The target was a sigma24-family specialized sigma protein of DNA-directed RNA polymerase, from Gammaproteobacteria. Its binding site was a mostly helical surface, where aromatic and aliphatic side chains lay among several charged ones.

Target sequence: MLARLPGMDTSSAPNRAAACPASERVWQAFLAALHELPPDMRAVLLLHDVLGAGFEDIAPLLGLDLPAYRQRLARARAHLLARRDFQEPGTP

Starting design, an 86-residue minibinder with four helices: SDEKIVEIFEELLGVDDEDYTEYEKKIARGVIKVLREKLKKAKSEEEKKKVINEIAENLYRLLEPFMGKDDPELKKRIFKNFKDAA

All structures and binding changes here came from computational modelling of the interface, and none was measured. Each round applied several swaps to the incumbent, meaning the best design up to that point.

Round 1 tried F9S/Y23N/V31I/N58H, which was predicted to weaken binding. Binder F9 had rested against target V50 and L51, and serine lost both. Y23N removed a faint touch on target D40 and L62. Binder I31 still met target A43 and L47, while H58 kept the hydrogen bond to the backbone of target V50. The lost ring at position 9 was the most visible change, but that did not establish it as the cause. The starting design stayed.

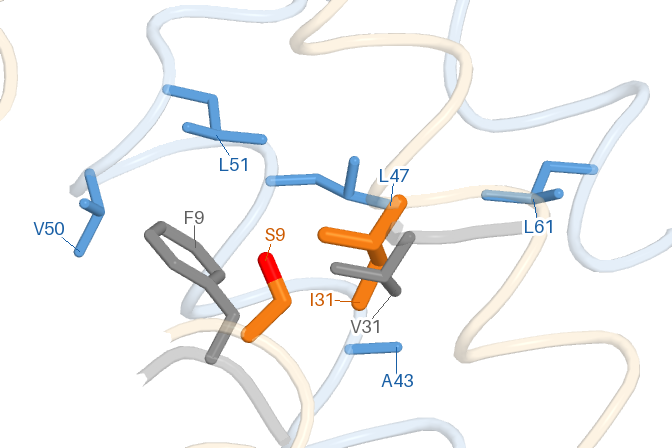
V31I and F9S near target A43, L47, V50 and L51, with old side chains in gray, new ones in orange and target residues in blue. Each close-up shows one of several predicted models, with close polar atoms joined by dashes; only those that persist from model to model count as bonds in the text.

In round 2, I27M/L63W reduced predicted binding. Binder M27 exchanged target P39 for A43 while keeping D40 and L62. Binder L63 had sat against target W27 and F30, whereas tryptophan left W27 and reached toward A33 and L80. Binder E11 and L59 also stopped packing against target W27. The large indole may have fitted poorly beside that aromatic pair, although its effect was not isolated.

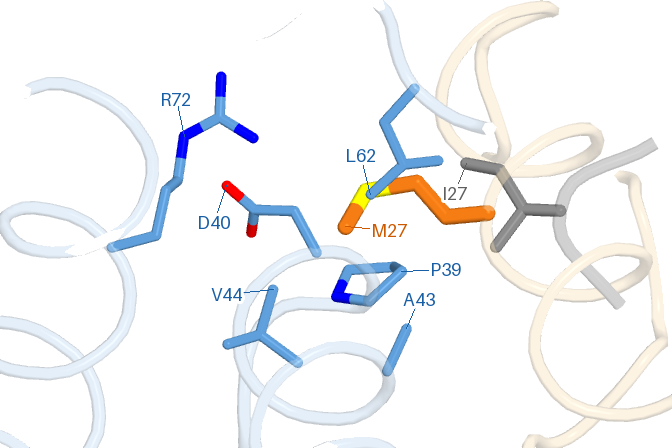
I27M beside target P39, D40, A43 and L62.

G14Y/V31M/L63Y/G68N followed in round 3 and was far inferior by the score. Binder Y14 only grazed target H35 and R42, as glycine had, and N68 made no lasting contact. Binder M31 added target L46, and Y63 added target V26. However, the whole binder shifted, and its first helix lost packing on target W27 and F30. A plausible reading was that extra bulk at 31 and 63 won local contacts by displacing the rest of the interface. Replacing two flexible loop glycines could also have strained the fold.

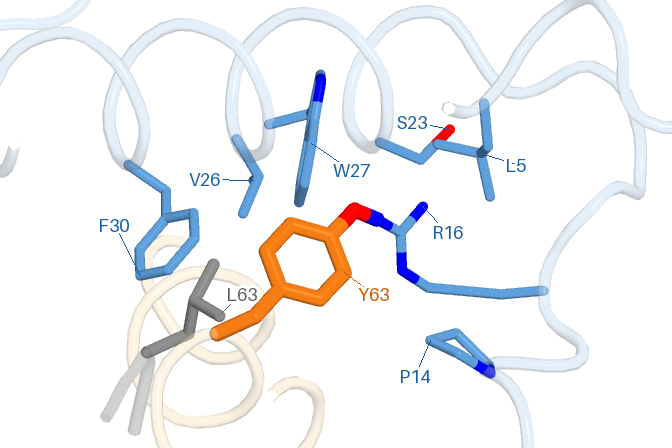
L63Y near target V26, W27 and F30, with the old binder laid onto the new pose.

Round 4, V31F/V34I/K38W/L59W, was expected to reduce affinity sharply. On the target, the new phenylalanine picked up L46, the isoleucine traded L51 for L61, and the tryptophans added G52 and A53 from position 38 and V50 from position 59. Meanwhile binder E11 lost its packing on target W27 and L31, and binder L12 lost target F30. Larger side chains again seemed to have propped the first helix away from its seat. The starting design remained the incumbent.

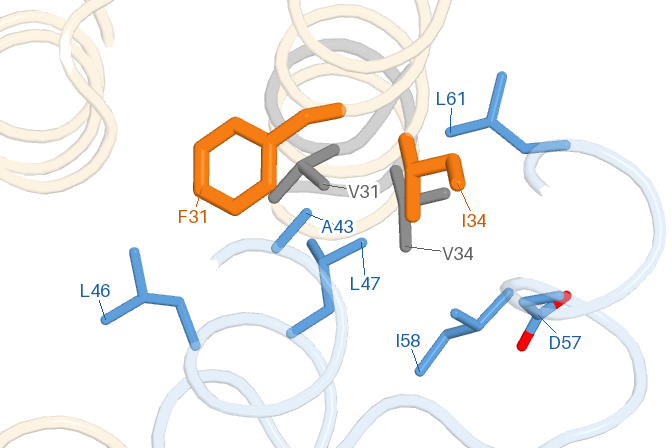
V31F and V34I near target A43, L46, L47 and L61, with the old binder laid onto the new pose.

Round 5 brought V34Y/P65M, and predicted binding improved. Binder V34 had touched only target L47 and L51. Tyrosine kept those, extended to target A53, D57 and L61, and hydrogen-bonded to D57. A ring tipped with a hydroxyl suited a spot where leucines bordered an acid. Binder M65 lay along target R77, L80 and L81, where proline had met L81 and R84, and removing proline may also have eased helix 3. Either swap could have supplied the gain, and both were carried forward.

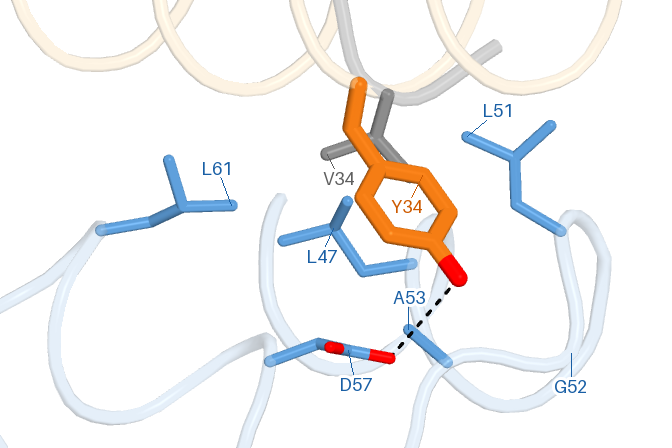
V34Y among target L47, L51, A53, D57 and L61.

Y20R/E24D/D71L/R77K, in round 6, was predicted to boost binding. By then, neither binder Y20 nor D71 held a steady contact. Arginine at 20 made none either, but leucine at 71 settled against target S23 and V26. Binder D24 preserved the contact with target P39, while K77 gave up arginine's hydrogen bond to target S23. The new hydrophobic packing from the loop was the likeliest explanation, though it was never tested alone. All four swaps entered the incumbent.

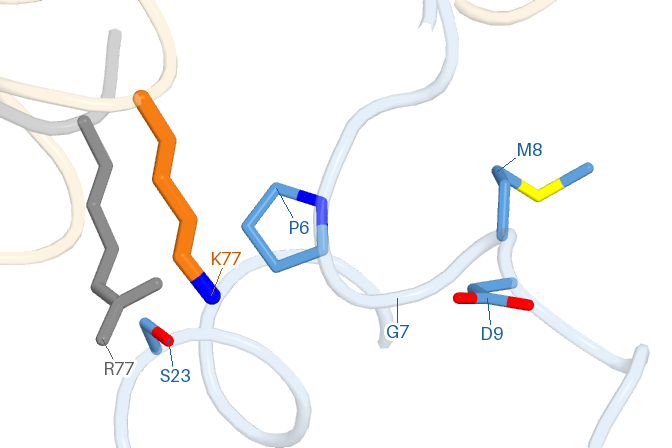
R77K near target P6, M8, D9 and S23.

With F66A/N81T in round 7, predicted binding was essentially unchanged. Binder F66 had spanned target A29, F30, A33, L80, R83 and Q87, and alanine retained just F30 and L80. Binder T81 left target A3 and only brushed nearby residues. Elsewhere, binder I8, M67 and L74 gained target P6, F30 and V26, respectively. Either those gains compensated or the ring mattered less than its broad footprint suggested. Neither swap was kept.

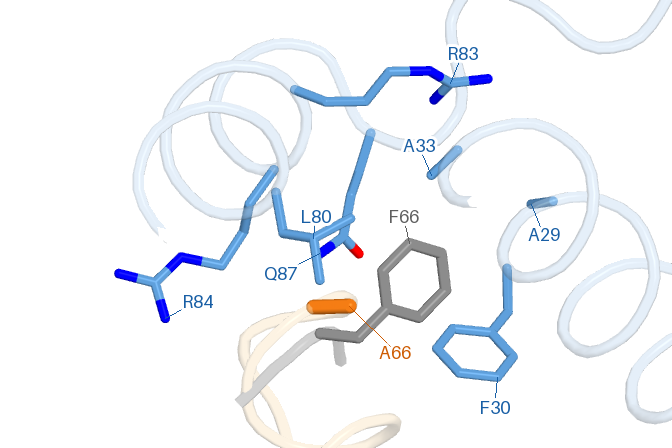
F66A facing target A29, F30, A33, L80, R83 and Q87.

Round 8 tested Y34K/L59W/F66V/L74Q, which was predicted to diminish binding greatly. Binder K34 formed a salt bridge with target D57 but lost tyrosine's packing on L51 and A53. Binder W59 exchanged target V50 for W27, and Q74 hydrogen-bonded to target S23. Binder V66 kept the same partners as the tolerated alanine, so suspicion fell more on losing the ring at 34 or crowding position 59. The backbone hydrogen bond between binder G14 and target H35 also disappeared.

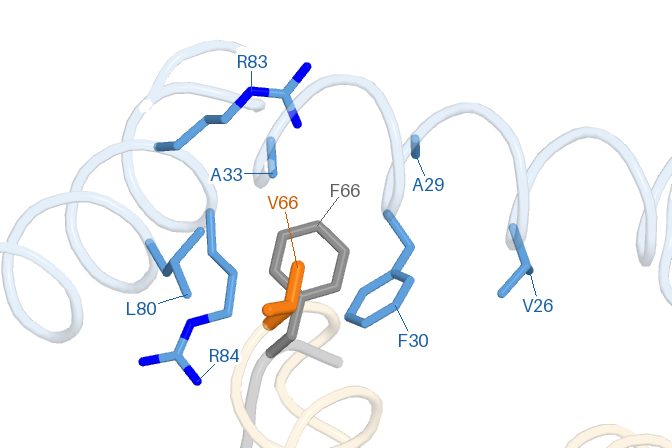
F66V near target A29, F30, A33 and L80.

G14D/K48L/L63I/N81T left predicted binding about level in round 9. Binder D14 leaned on target H35 in place of glycine's backbone hydrogen bond, and neither L48 nor T81 engaged the target steadily. Binder I63 held both target W27 and F30, as leucine had. Set beside the earlier aromatic swaps, this suggested that position 63 suited a medium aliphatic side chain. The incumbent stood.

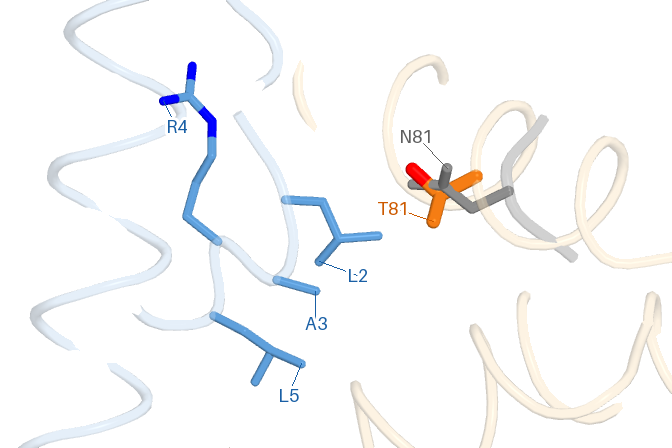
N81T beside target L2, A3, R4 and L5.

In round 10, L13D/K38S/N58M/M65W was predicted to weaken binding severely. The variant could not be placed reliably on the target, so its contacts were unknown. In the incumbent, binder L13 had packed against target L46, K38 and N58 had hydrogen-bonded to the backbone of target L51 and V50, and M65 had covered target L80 and L81. An acid at a hydrophobic contact, disrupted hydrogen bonds and an oversized ring were all possible causes.

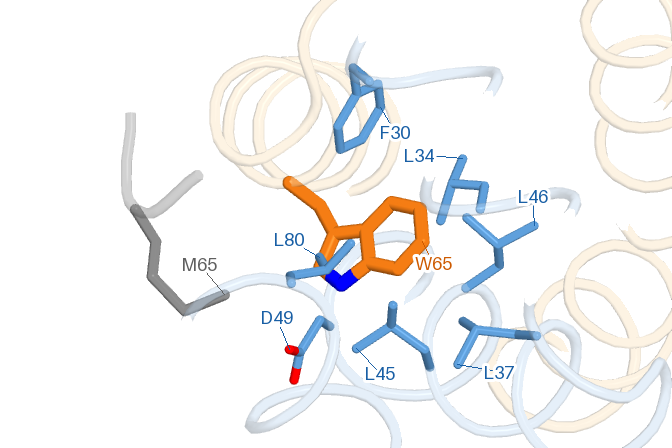
M65W near target F30, L45, D49 and L80, with the variant laid onto the earlier design's pose.

Round 11 paired two swaps, K4E/N81T, with no appreciable change in expected affinity. Binder K4 and N81 had both touched target A3. Glutamate made no persistent contact, and threonine moved to target L5 and P6. These contacts with the target's N-terminal stretch appeared to count for little, and the swaps were not adopted.

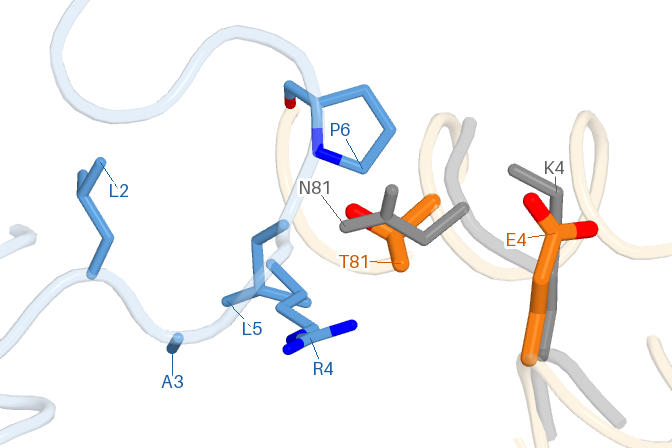
N81T and K4E near target A3, L5 and P6.

K38L/L63I/K77R/N81T came in round 12 and roughly matched the incumbent by the score. Binder L38 replaced the hydrogen bond to target L51 with packing on that residue, and I63 again held target W27 and F30. Binder R77 regained its hydrogen bond to target S23 and touched M8, while T81 met target P6. With one hydrogen bond lost and another restored, the effects were presumably small or offsetting. Nothing was carried forward.

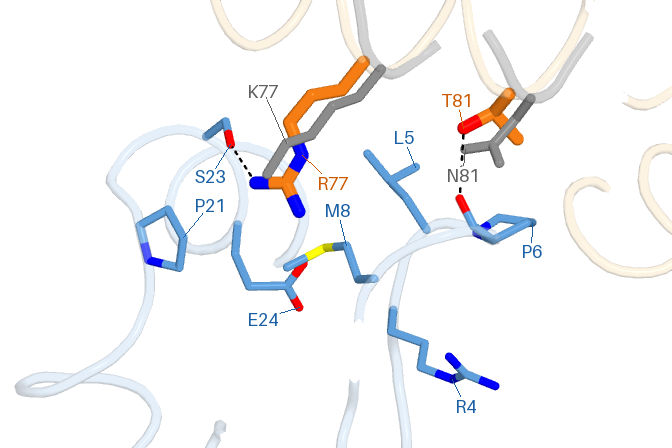
K77R and N81T near target P6, M8 and S23.

For L71M/D84N, round 13, predicted binding stayed about the same. Methionine preserved leucine's contacts with target S23 and V26 and added A22, while binder position 84 remained off the interface. Binder M65 lost its backbone hydrogen bond with target R84. Position 71 apparently accepted either hydrophobic side chain, and the incumbent kept leucine.

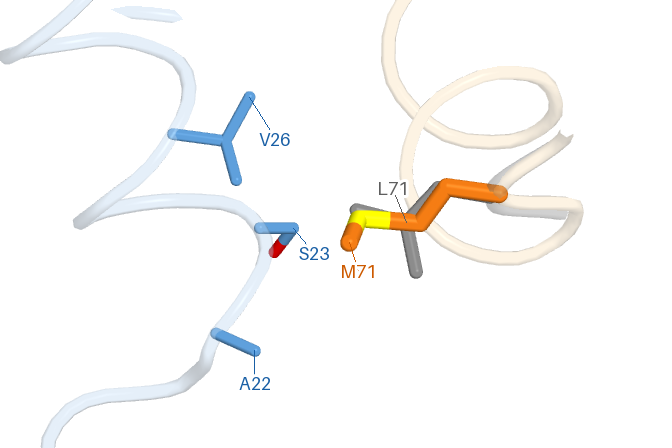
L71M against target A22, S23 and V26.

Round 14 introduced L12W/G30F/L62V/N81D, and predicted binding fell steeply. Binder L12 had nestled among target W27, F30, L34 and L46, but tryptophan packed only against W27 and L31. Its neighbours E11 and L13 lost backbone hydrogen bonds with target H35 and R42, suggesting that the indole could not fit leucine's pocket. Binder V62 also lost target L45 and L80 while gaining D49, and D81 made no steady contact, so the blame could have been shared. New packing from binder F30 onto target L61 and L62 did not rescue the variant.

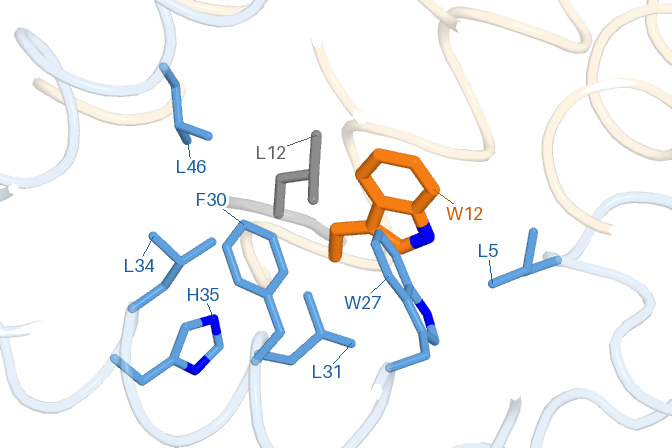
L12W among target W27, F30, L31, L34, H35 and L46.

F9T/L35M, in round 15, was expected to leave affinity much as it was. Binder T9 lost target V50 and L51, M35 kept leucine's contact with target L51, and binder L62 gained target D49. The ring at 9 was therefore dispensable in this setting, which cast doubt on F9S as the sole cause of the decline in round 1. The contacts left that earlier result unexplained. The incumbent was retained.

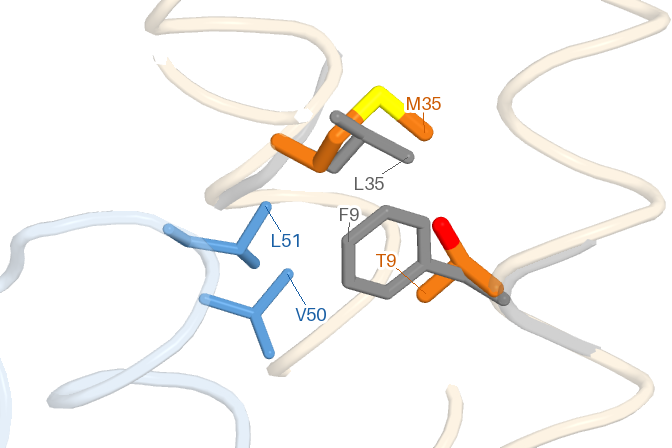
F9T and L35M beside target V50 and L51.

Round 16 tried L13R/M65S, which was inferior by the score. Both positions kept their backbone hydrogen bonds, with target R42 and R84 respectively. However, binder R13 no longer packed against target L46, and S65 lost target L80 and L81. The hydrogen bond between binder G14 and target H35 went too. Hydrophobic side chains probably mattered at one or both positions, consistent with round 10.

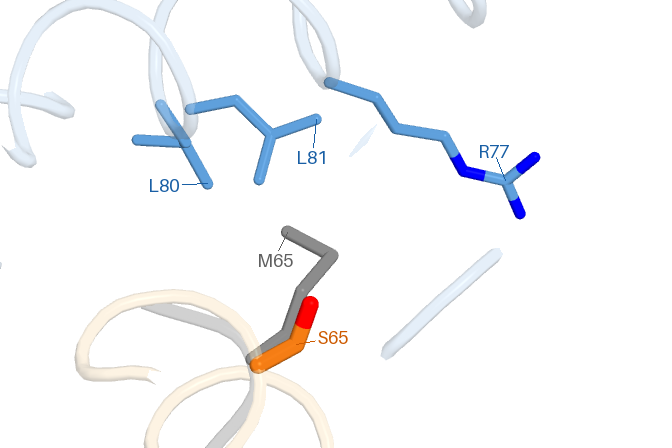
M65S near target R77, L80 and L81.

The best design overall was the one from round 6, carrying Y20R/E24D/V34Y/P65M/D71L/R77K. It had a confidently modelled interface and was predicted to bind far better than the start.

Final sequence: SDEKIVEIFEELLGVDDEDRTEYDKKIARGVIKYLREKLKKAKSEEEKKKVINEIAENLYRLLEMFMGKDLPELKKKIFKNFKDAA

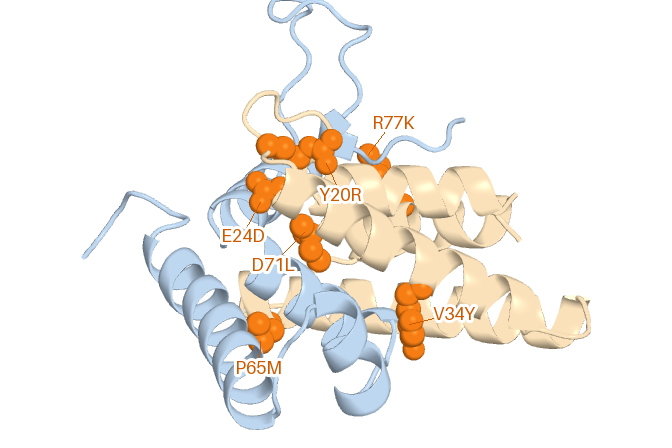
The final complex, with the target in pale blue, the binder in pale orange and side chains that differ from the start as orange spheres.

Taken together, the predictions favored a binder with closely fitting aliphatic side chains at the centre of the interface. Binder L12, L59, L62 and L63 surrounded target F30, with L12 and L63 also meeting W27, while binder L13 and V31 covered target A43, L46 and L47. Backbone hydrogen bonds tied binder residues 11 to 14 to target H35 and R42, and binder N58 bonded to the backbone of target V50. Around that core, the preferred design had tyrosine at 34 reaching target D57, methionine at 65 over target L80 and L81, and leucine at 71 against target S23 and V26, where methionine also served.

The predictions tolerated isoleucine at binder position 63, leucine at 38, threonine at 9, alanine at 66 and swaps at 4 and 81. They argued against aromatic bulk at 12, 59 or 63, anything larger than valine at 31, a charge at 13, lysine at 34, and serine or tryptophan at 65. Because the swaps always came in groups, each of these preferences was an inference. The recurring warning was that a larger side chain could gain contacts of its own while the binder's first helix lost its hold on the target.